# Designing a minibinder against SecB

The target was the bacterial preprotein translocase subunit SecB.

Target sequence: MMNEEIKSVLRFENYIVKKVLFEYNLQYNNEEAIDIKFDVDADYCVNEEDGSMQVTLETYVFNGEDKTKYPFSMEMEVVGFFSISNVSEEQIENFKPNAVAILFPYVRALISSYTANANVTPLILPPINVNQLLRSKK

Starting binder: NPPKSDDEIIDEYLELLKDALKELPEEFKNMDFDDLWGALFHILRAQGVKEFDIDVMDKLVEKIKAQQ

Computed backbone of the complex, before any changes:
Amino acid sequence: MMNEEIKSVLRFENYIVKKVLFEYNLQYNNEEAIDIKFDVDADYCVNEEDGSMQVTLETYVFNGEDKTKYPFSMEMEVVGFFSISNVSEEQIENFKPNAVAILFPYVRALISSYTANANVTPLILPPINVNQLLRSKK
Amino acid sequence: NPPKSDDEIIDEYLELLKDALKELPEEFKNMDFDDLWGALFHILRAQGVKEFDIDVMDKLVEKIKAQQ
């Protein structure tokens, strides 16, 4: 006999900022508008026995082969800590997009506040479908 | 006491969200599913919700997006 619906419950415990690297390009002198170049990677550490999950978002601004085109470059690693109760292994995979969606607003806010404090034009990221970007890298 | 139905929880969440949905309707309309899910999560968490039923949240997002 199946129980009534067993619900999976997500908790976001906290986050930490593991790494910030900011590097201003003192030789940059272009005053033309530049398009924002942004990239993201995710790493997941899951403990299936207790339902805990750590999500690391690695974000990159103006990184790439031709860094001289941009006034600065930035890397950020943010780790989110989650717990999920009443989960199967299949359900853990389904929660990864939700965990990313929970965590990314912190990354967005940190990027804008850090660039403002670094006395560059504050970088406000446009709307970005982060999970779509992450899926395209597989 | 019987547990609340998903619809009852969704109605409670919509009440908690009503000011945000009124103030920023254009931004919510343009969010995809995952982004809206995360935004609603944070608003509800700021209102004191600590534990989130995943299926309820999915239904809430679908309901809000259907009201475009």

All structures and binding effects described here were computed, so they are plausible estimates rather than measurements.

## Helix 3 and the segment along the target's strand

Step 1 made the binder edits H42N and I54L. H42, in helix 3, had touched target I102 and Y106 and hydrogen-bonded to the I102 backbone. I54, in helix 4, had shared a backbone hydrogen bond with target S8 and rested against S8, L10 and F95. Predicted binding improved, and this became the working design. N42 kept the I102 bond and added one to Y106, L54 kept the same partners, and binder R45 gained hydrogen bonds to the backbone of target F12 and E13. The added bonds may have helped, though neither edit was tested alone.

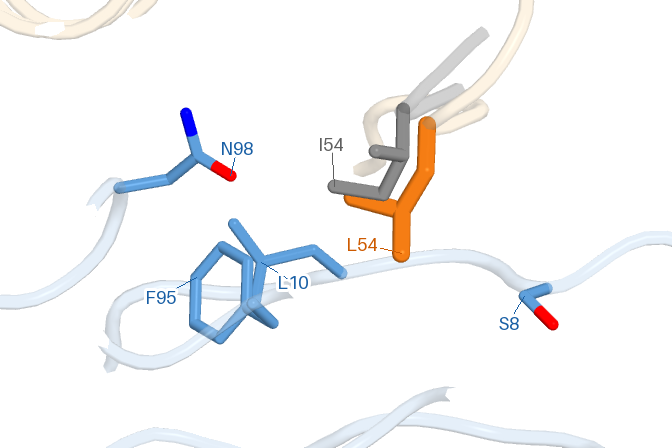
I54L beside target S8, L10, F95 and N98, with the old side chain gray, the new one orange and target residues blue. These views use one predicted model apiece and draw its polar contacts as dashes; a bond that most other predictions lack is treated as absent in the text.

Step 2 put K50R and E51W into the loop after helix 3. K50 had only grazed target L10 and R11, whereas E51 had lain against V9 and R11, forming a salt bridge with the latter. Predicted binding was greatly reduced, and the edits were dropped. The binder could not be placed reliably, perhaps because a bulky indole fitted poorly beside the target's strand.

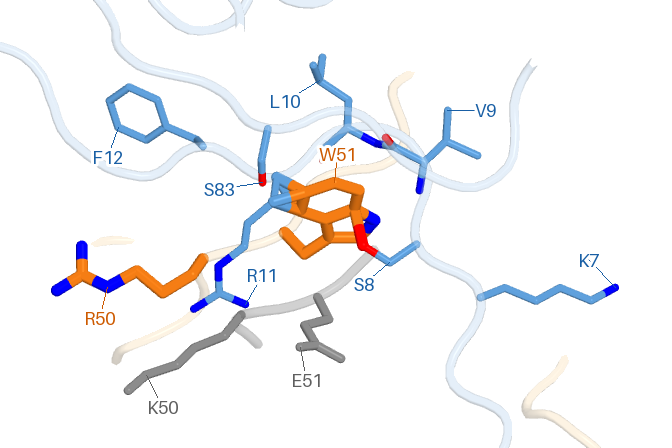
K50R and E51W near target V9, L10 and R11.

Step 3 introduced two prolines, D34P in helix 3 and D53P in the loop. The aspartates had formed salt bridges with target R135 and K7, respectively. The pair improved predicted binding and was kept. P34 settled against target P97, while P53 only skimmed K7, S8 and V9. Binder D55 took up a salt bridge with K7, and L54 reached target I84. Proline restricts the backbone, which may have steadied these segments in a useful shape.

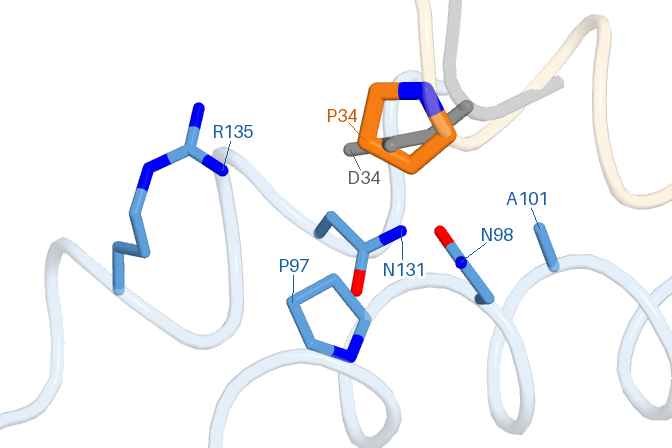
D34P with target P97, N98, N131 and R135.

Step 4 combined D32T and F52H, both in loops. D32 had hydrogen-bonded to target N129, and F52 had paired backbone to backbone with target L10. Predicted binding was sharply reduced, with no dependable bound arrangement, and the working design stood. Histidine can make the same backbone bond, so the cause may have been a changed loop shape or a disturbed N129 contact.

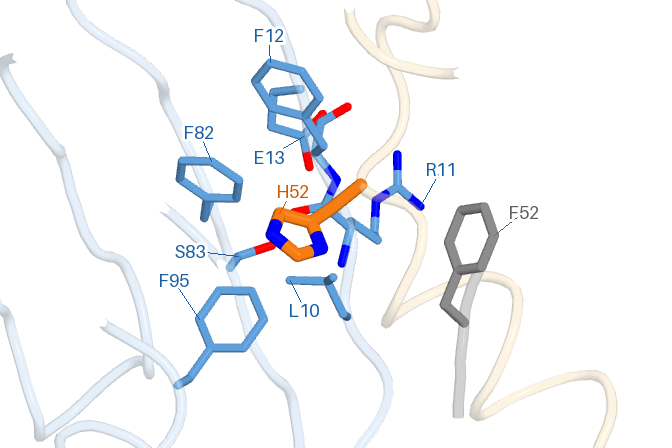
F52H, overlaid on the working design's pose, near target L10, R11 and F12.

In step 5, E51Q and D55Y replaced two acids. E51 had touched target V9 and paired with R11, while D55, in helix 4, had paired with target K7 near the like-charged E5. The edits reduced predicted binding and were discarded. Neither new residue held a steady contact. Binder D32 traded its bond to target N129 for a salt bridge with R135, and binder R45 gained a hydrogen bond to target Y106. These shifts apparently did not offset the lost contacts.

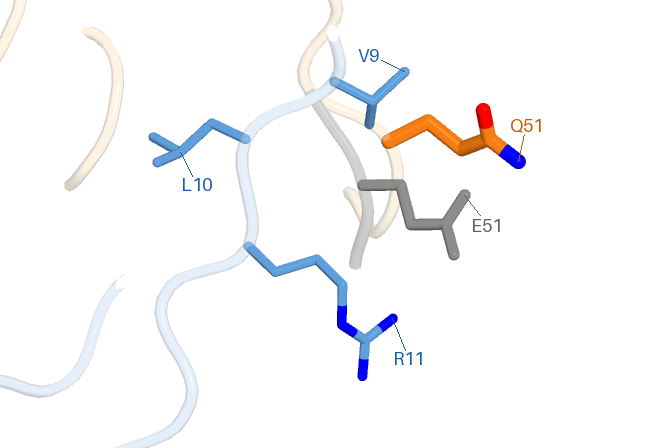
E51Q beside target V9, L10 and R11.

## Helix 3 and the surface around target I102

Step 6 made one edit in helix 3, F41H, where the phenyl ring had touched target L10, F12 and I102. Predicted binding improved, and H41 joined the working design. It still met F12 and I102 but no longer L10. A smaller, more polar ring seemed to suit the site, although the contacts did not explain why.

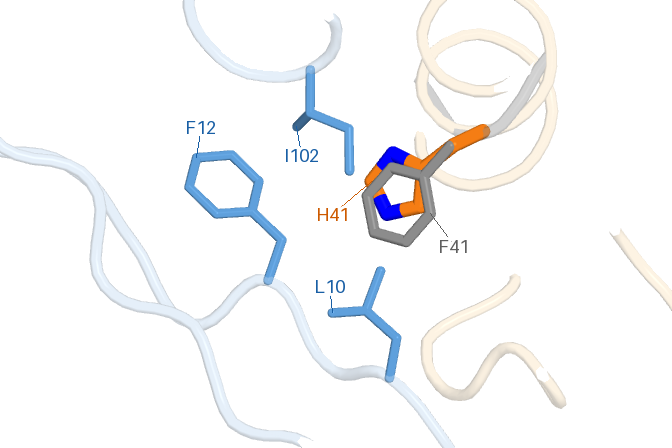
F41H among target L10, F12 and I102.

Step 7 paired E27F with W37Y. E27, in helix 2, had just brushed target P127, while W37, in helix 3, had spanned target L10, F95, N98 and I102. Predicted binding was greatly reduced, and neither edit was kept. F27 found no steady partner, and Y37 touched N98, A101 and I102 but missed L10 and F95. Among other shifts, binder P34 moved from target P97 and N98 to N129. Tyrosine probably could not cover the hydrophobic patch as tryptophan had.

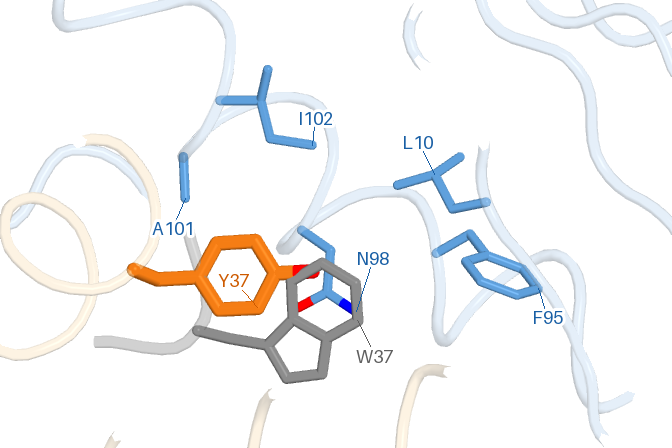
W37Y with target L10, F95, N98, A101 and I102.

Step 8 tried W37F alone, replacing the same indole against target L10, F95, N98 and I102. This strongly reduced predicted binding and left no trustworthy placement, so W37 stayed. An aromatic ring was evidently not enough, and the site seemed to need tryptophan's size and shape.

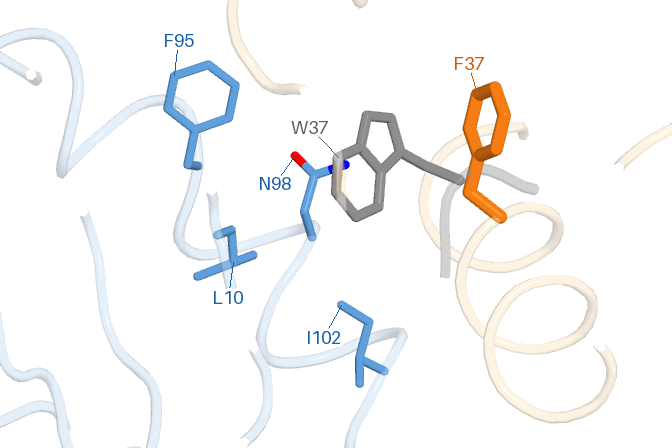
W37F facing target L10, F95, N98 and I102.

Step 9 made N42Y and K50Y. N42 had touched target I102 and hydrogen-bonded to its backbone, and K50 had lightly met target L10 and R11. Predicted binding was much reduced, and both edits were dropped. Y42 lay against target P105 and Y106 without the backbone bond, and Y50 against R11. Binder W37 lost target L10 and F95, while L54 exchanged I84 for L10. The added bulk may have pushed the binder out of position.

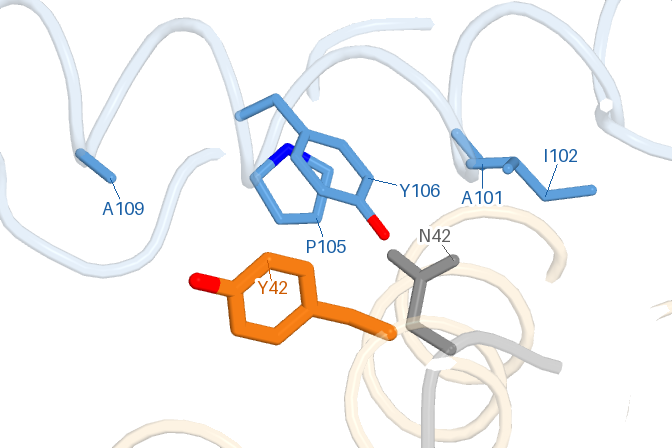
N42Y near target I102, P105 and Y106.

Step 10 combined N1S, P3N and D35E. N1 and P3, at the binder's N-terminus, had made no lasting target contact, while D35, in helix 3, had hydrogen-bonded to target N131. Predicted binding improved, and all three were carried forward. S1 and N3 also lacked steady partners, and E35 rested against target N129. Its longer reach may have helped, but the contacts gave no clear explanation.

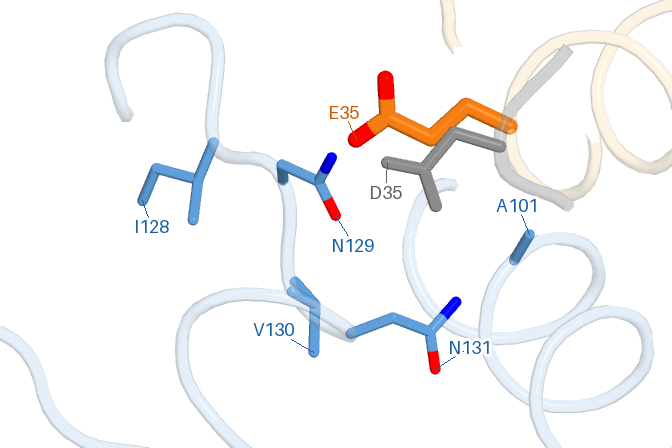
D35E beside target N129, V130 and N131.

## The target's strand and its neighboring helices

Step 11 made D6E, in helix 1, and E51L. D6 had formed a salt bridge with target K7, and E51 one with target R11 while also touching V9. Predicted binding was reduced, so the working design stayed. E6 kept its bridge, and L51 touched V9 and R11 without pairing charges. Leucine may have been a poorer neighbor for arginine, though D6E could also have contributed.

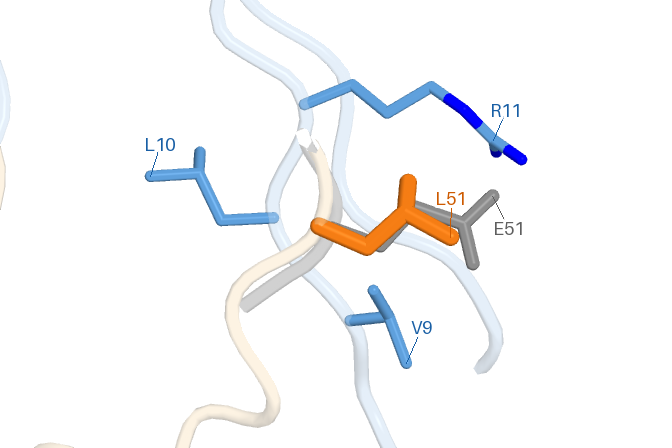
E51L next to target V9, L10 and R11.

Step 12 tested F52V alone, at the residue whose backbone had bonded to target L10. The edit greatly reduced predicted binding and was rejected. No reliable complex emerged. Because F52's contact with the target ran through its backbone, its ring may have served to brace the binder's own loop.

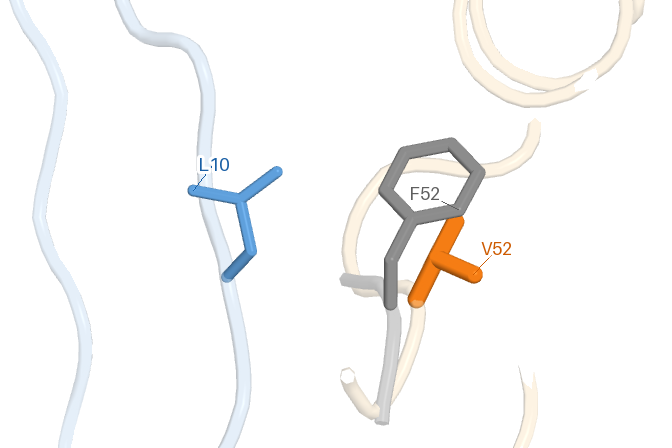
F52V, superimposed on the working design's pose, beside target L10.

Step 13 shortened two side chains with E35D and L54V. E35 had touched target N129, and L54 had met target S8, I84 and F95. Predicted binding was sharply reduced, and the pair was set aside. D35 kept N129 and added hydrogen bonds to target N131 and the V130 backbone. V54 kept F95 and its backbone bond to S8 but lost I84, and binder W37 lost target F95 and I102. Since earlier working designs had carried D35, the short, branched valine was the likelier cause.

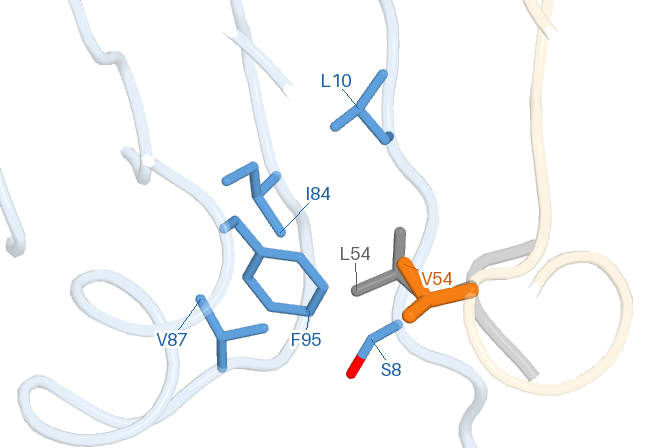
L54V among target S8, L10, I84 and F95.

Step 14 joined W37Q with N42Y. W37 had covered target L10, F95, N98 and I102, and N42 had bonded to the I102 backbone. Predicted binding was heavily reduced, and neither edit was retained. The binder's position became uncertain, plausibly because glutamine could not replace the indole's broad surface, with tyrosine perhaps adding crowding.

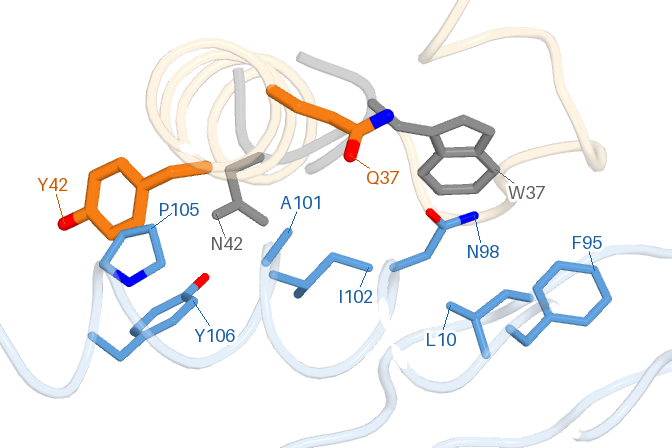
W37Q and N42Y with target L10, F95, I102 and Y106.

Step 15 made E35T, F52Y and P53W. The old residues had contacted target N129, the L10 backbone and K7, respectively. Together the edits greatly reduced predicted binding and were discarded. No credible placement was available to show new contacts. Adding a hydroxyl at position 52 and replacing the rigid proline might each have disturbed the loop.

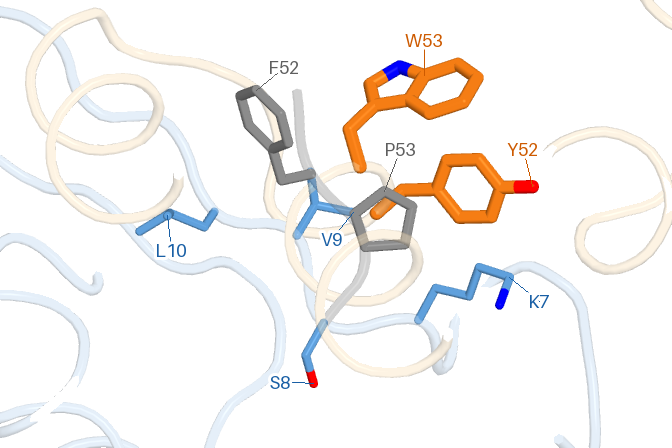
F52Y and P53W, overlaid on the working design's pose, along target K7, S8, V9 and L10.

Step 16 combined R45K, E51Y and D55N. R45, in helix 3, had leaned on target F12 and hydrogen-bonded to the F12 and E13 backbone. E51 and D55 had formed salt bridges with target R11 and K7. Predicted binding was strongly reduced, with no dependable pose, and the working design was retained. Removing both acids, as in step 5, probably contributed, though the edits could not be separated.

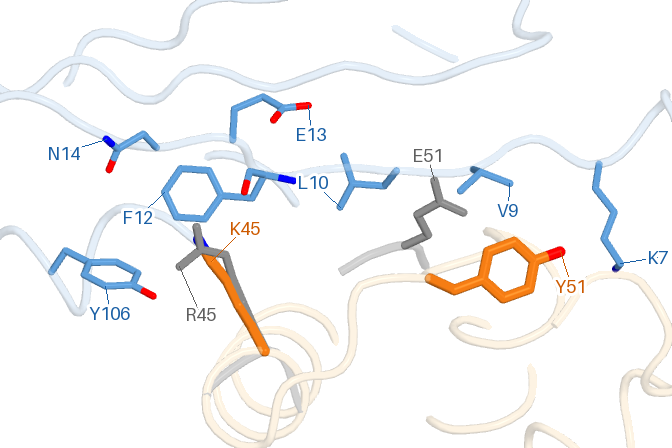
R45K and E51Y, placed on the working design's pose, near target V9, F12 and E13.

Step 17 restored two starting residues with P34D and P53D. P34 had touched target P97 and N98, and P53 had by now come to rest on target K7. Predicted binding was reduced, so the prolines stayed. D34 touched P97 and D53 regained its salt bridge with K7, but binder D55 lost its own, and L54 lost target I84. This mirrored step 3 and suggested that one or both prolines helped position other residues.

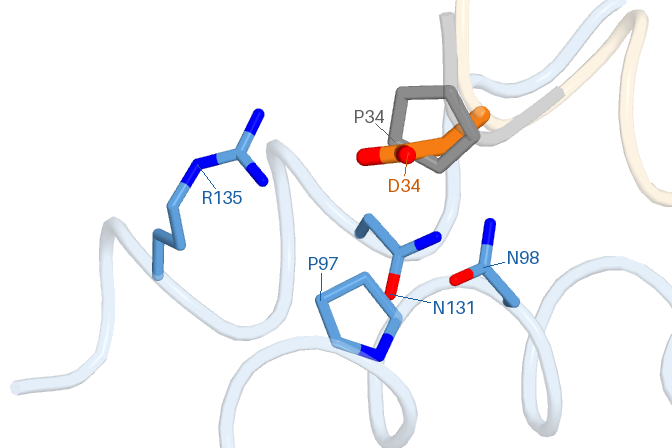
P34D near target P97, N98, N131 and R135.

Step 18 made R45L and E51T. R45 had touched target F12 and bonded to the F12 and E13 backbone, while E51 had touched target V9 and paired with R11. Predicted binding was essentially unchanged, and the edits were not adopted. L45 still met F12 and T51 still met V9, but the hydrogen bonds and salt bridge were gone. Those polar contacts thus seemed dispensable here, unless one edit compensated for the other.

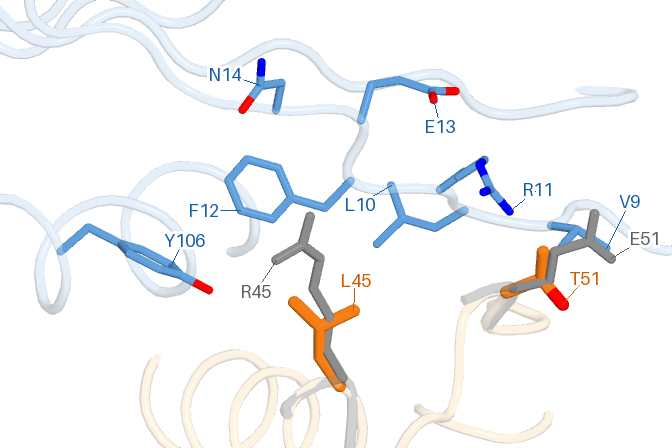
R45L and E51T beside target V9, R11, F12 and E13.

## The whole interface

The best design was the working design from step 10, carrying N1S, P3N, D34P, D35E, F41H, H42N, D53P and I54L. Its predicted binding was greatly improved over the start, and its interface was modelled with confidence.

Final binder: SPNKSDDEIIDEYLELLKDALKELPEEFKNMDFPELWGALHNILRAQGVKEFPLDVMDKLVEKIKAQQ

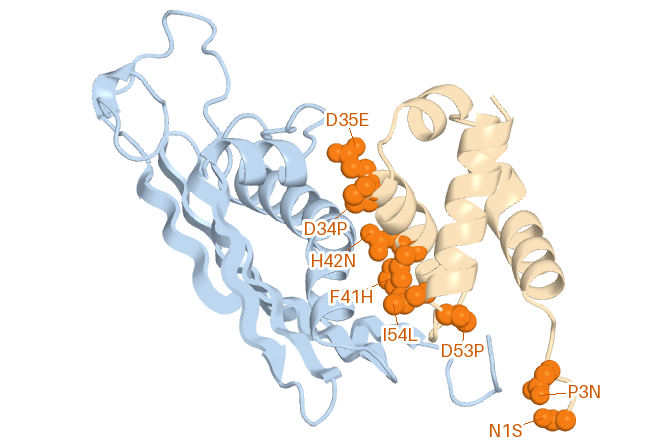
The final complex, with the target pale blue, the binder pale orange and side chains that differ from the start as orange spheres.

The predictions favored a binder with tryptophan at position 37, covering target L10, F95, N98 and I102, and phenylalanine at 52, where the backbone paired with target L10. A single edit at either position greatly reduced predicted binding. At 41, histidine was preferred to phenylalanine against target F12 and I102.

Evidence from combined edits was less direct. It favored asparagine at 42 to bond with the target's I102 backbone, leucine at 54 to reach target I84 and F95, prolines at 34 and 53, and possibly glutamate at 35. Acids at 51 and 55 suited target R11 and K7, although threonine at 51 with leucine at 45 did about as well as glutamate with arginine.

The predictions argued against shrinking binder residues 37 or 54, replacing F52, placing large aromatics at 42 or 51, and removing the acids at 51 and 55 together. New contacts elsewhere did not rescue any variant in which position 37 lost part of its hold on the target's hydrophobic patch.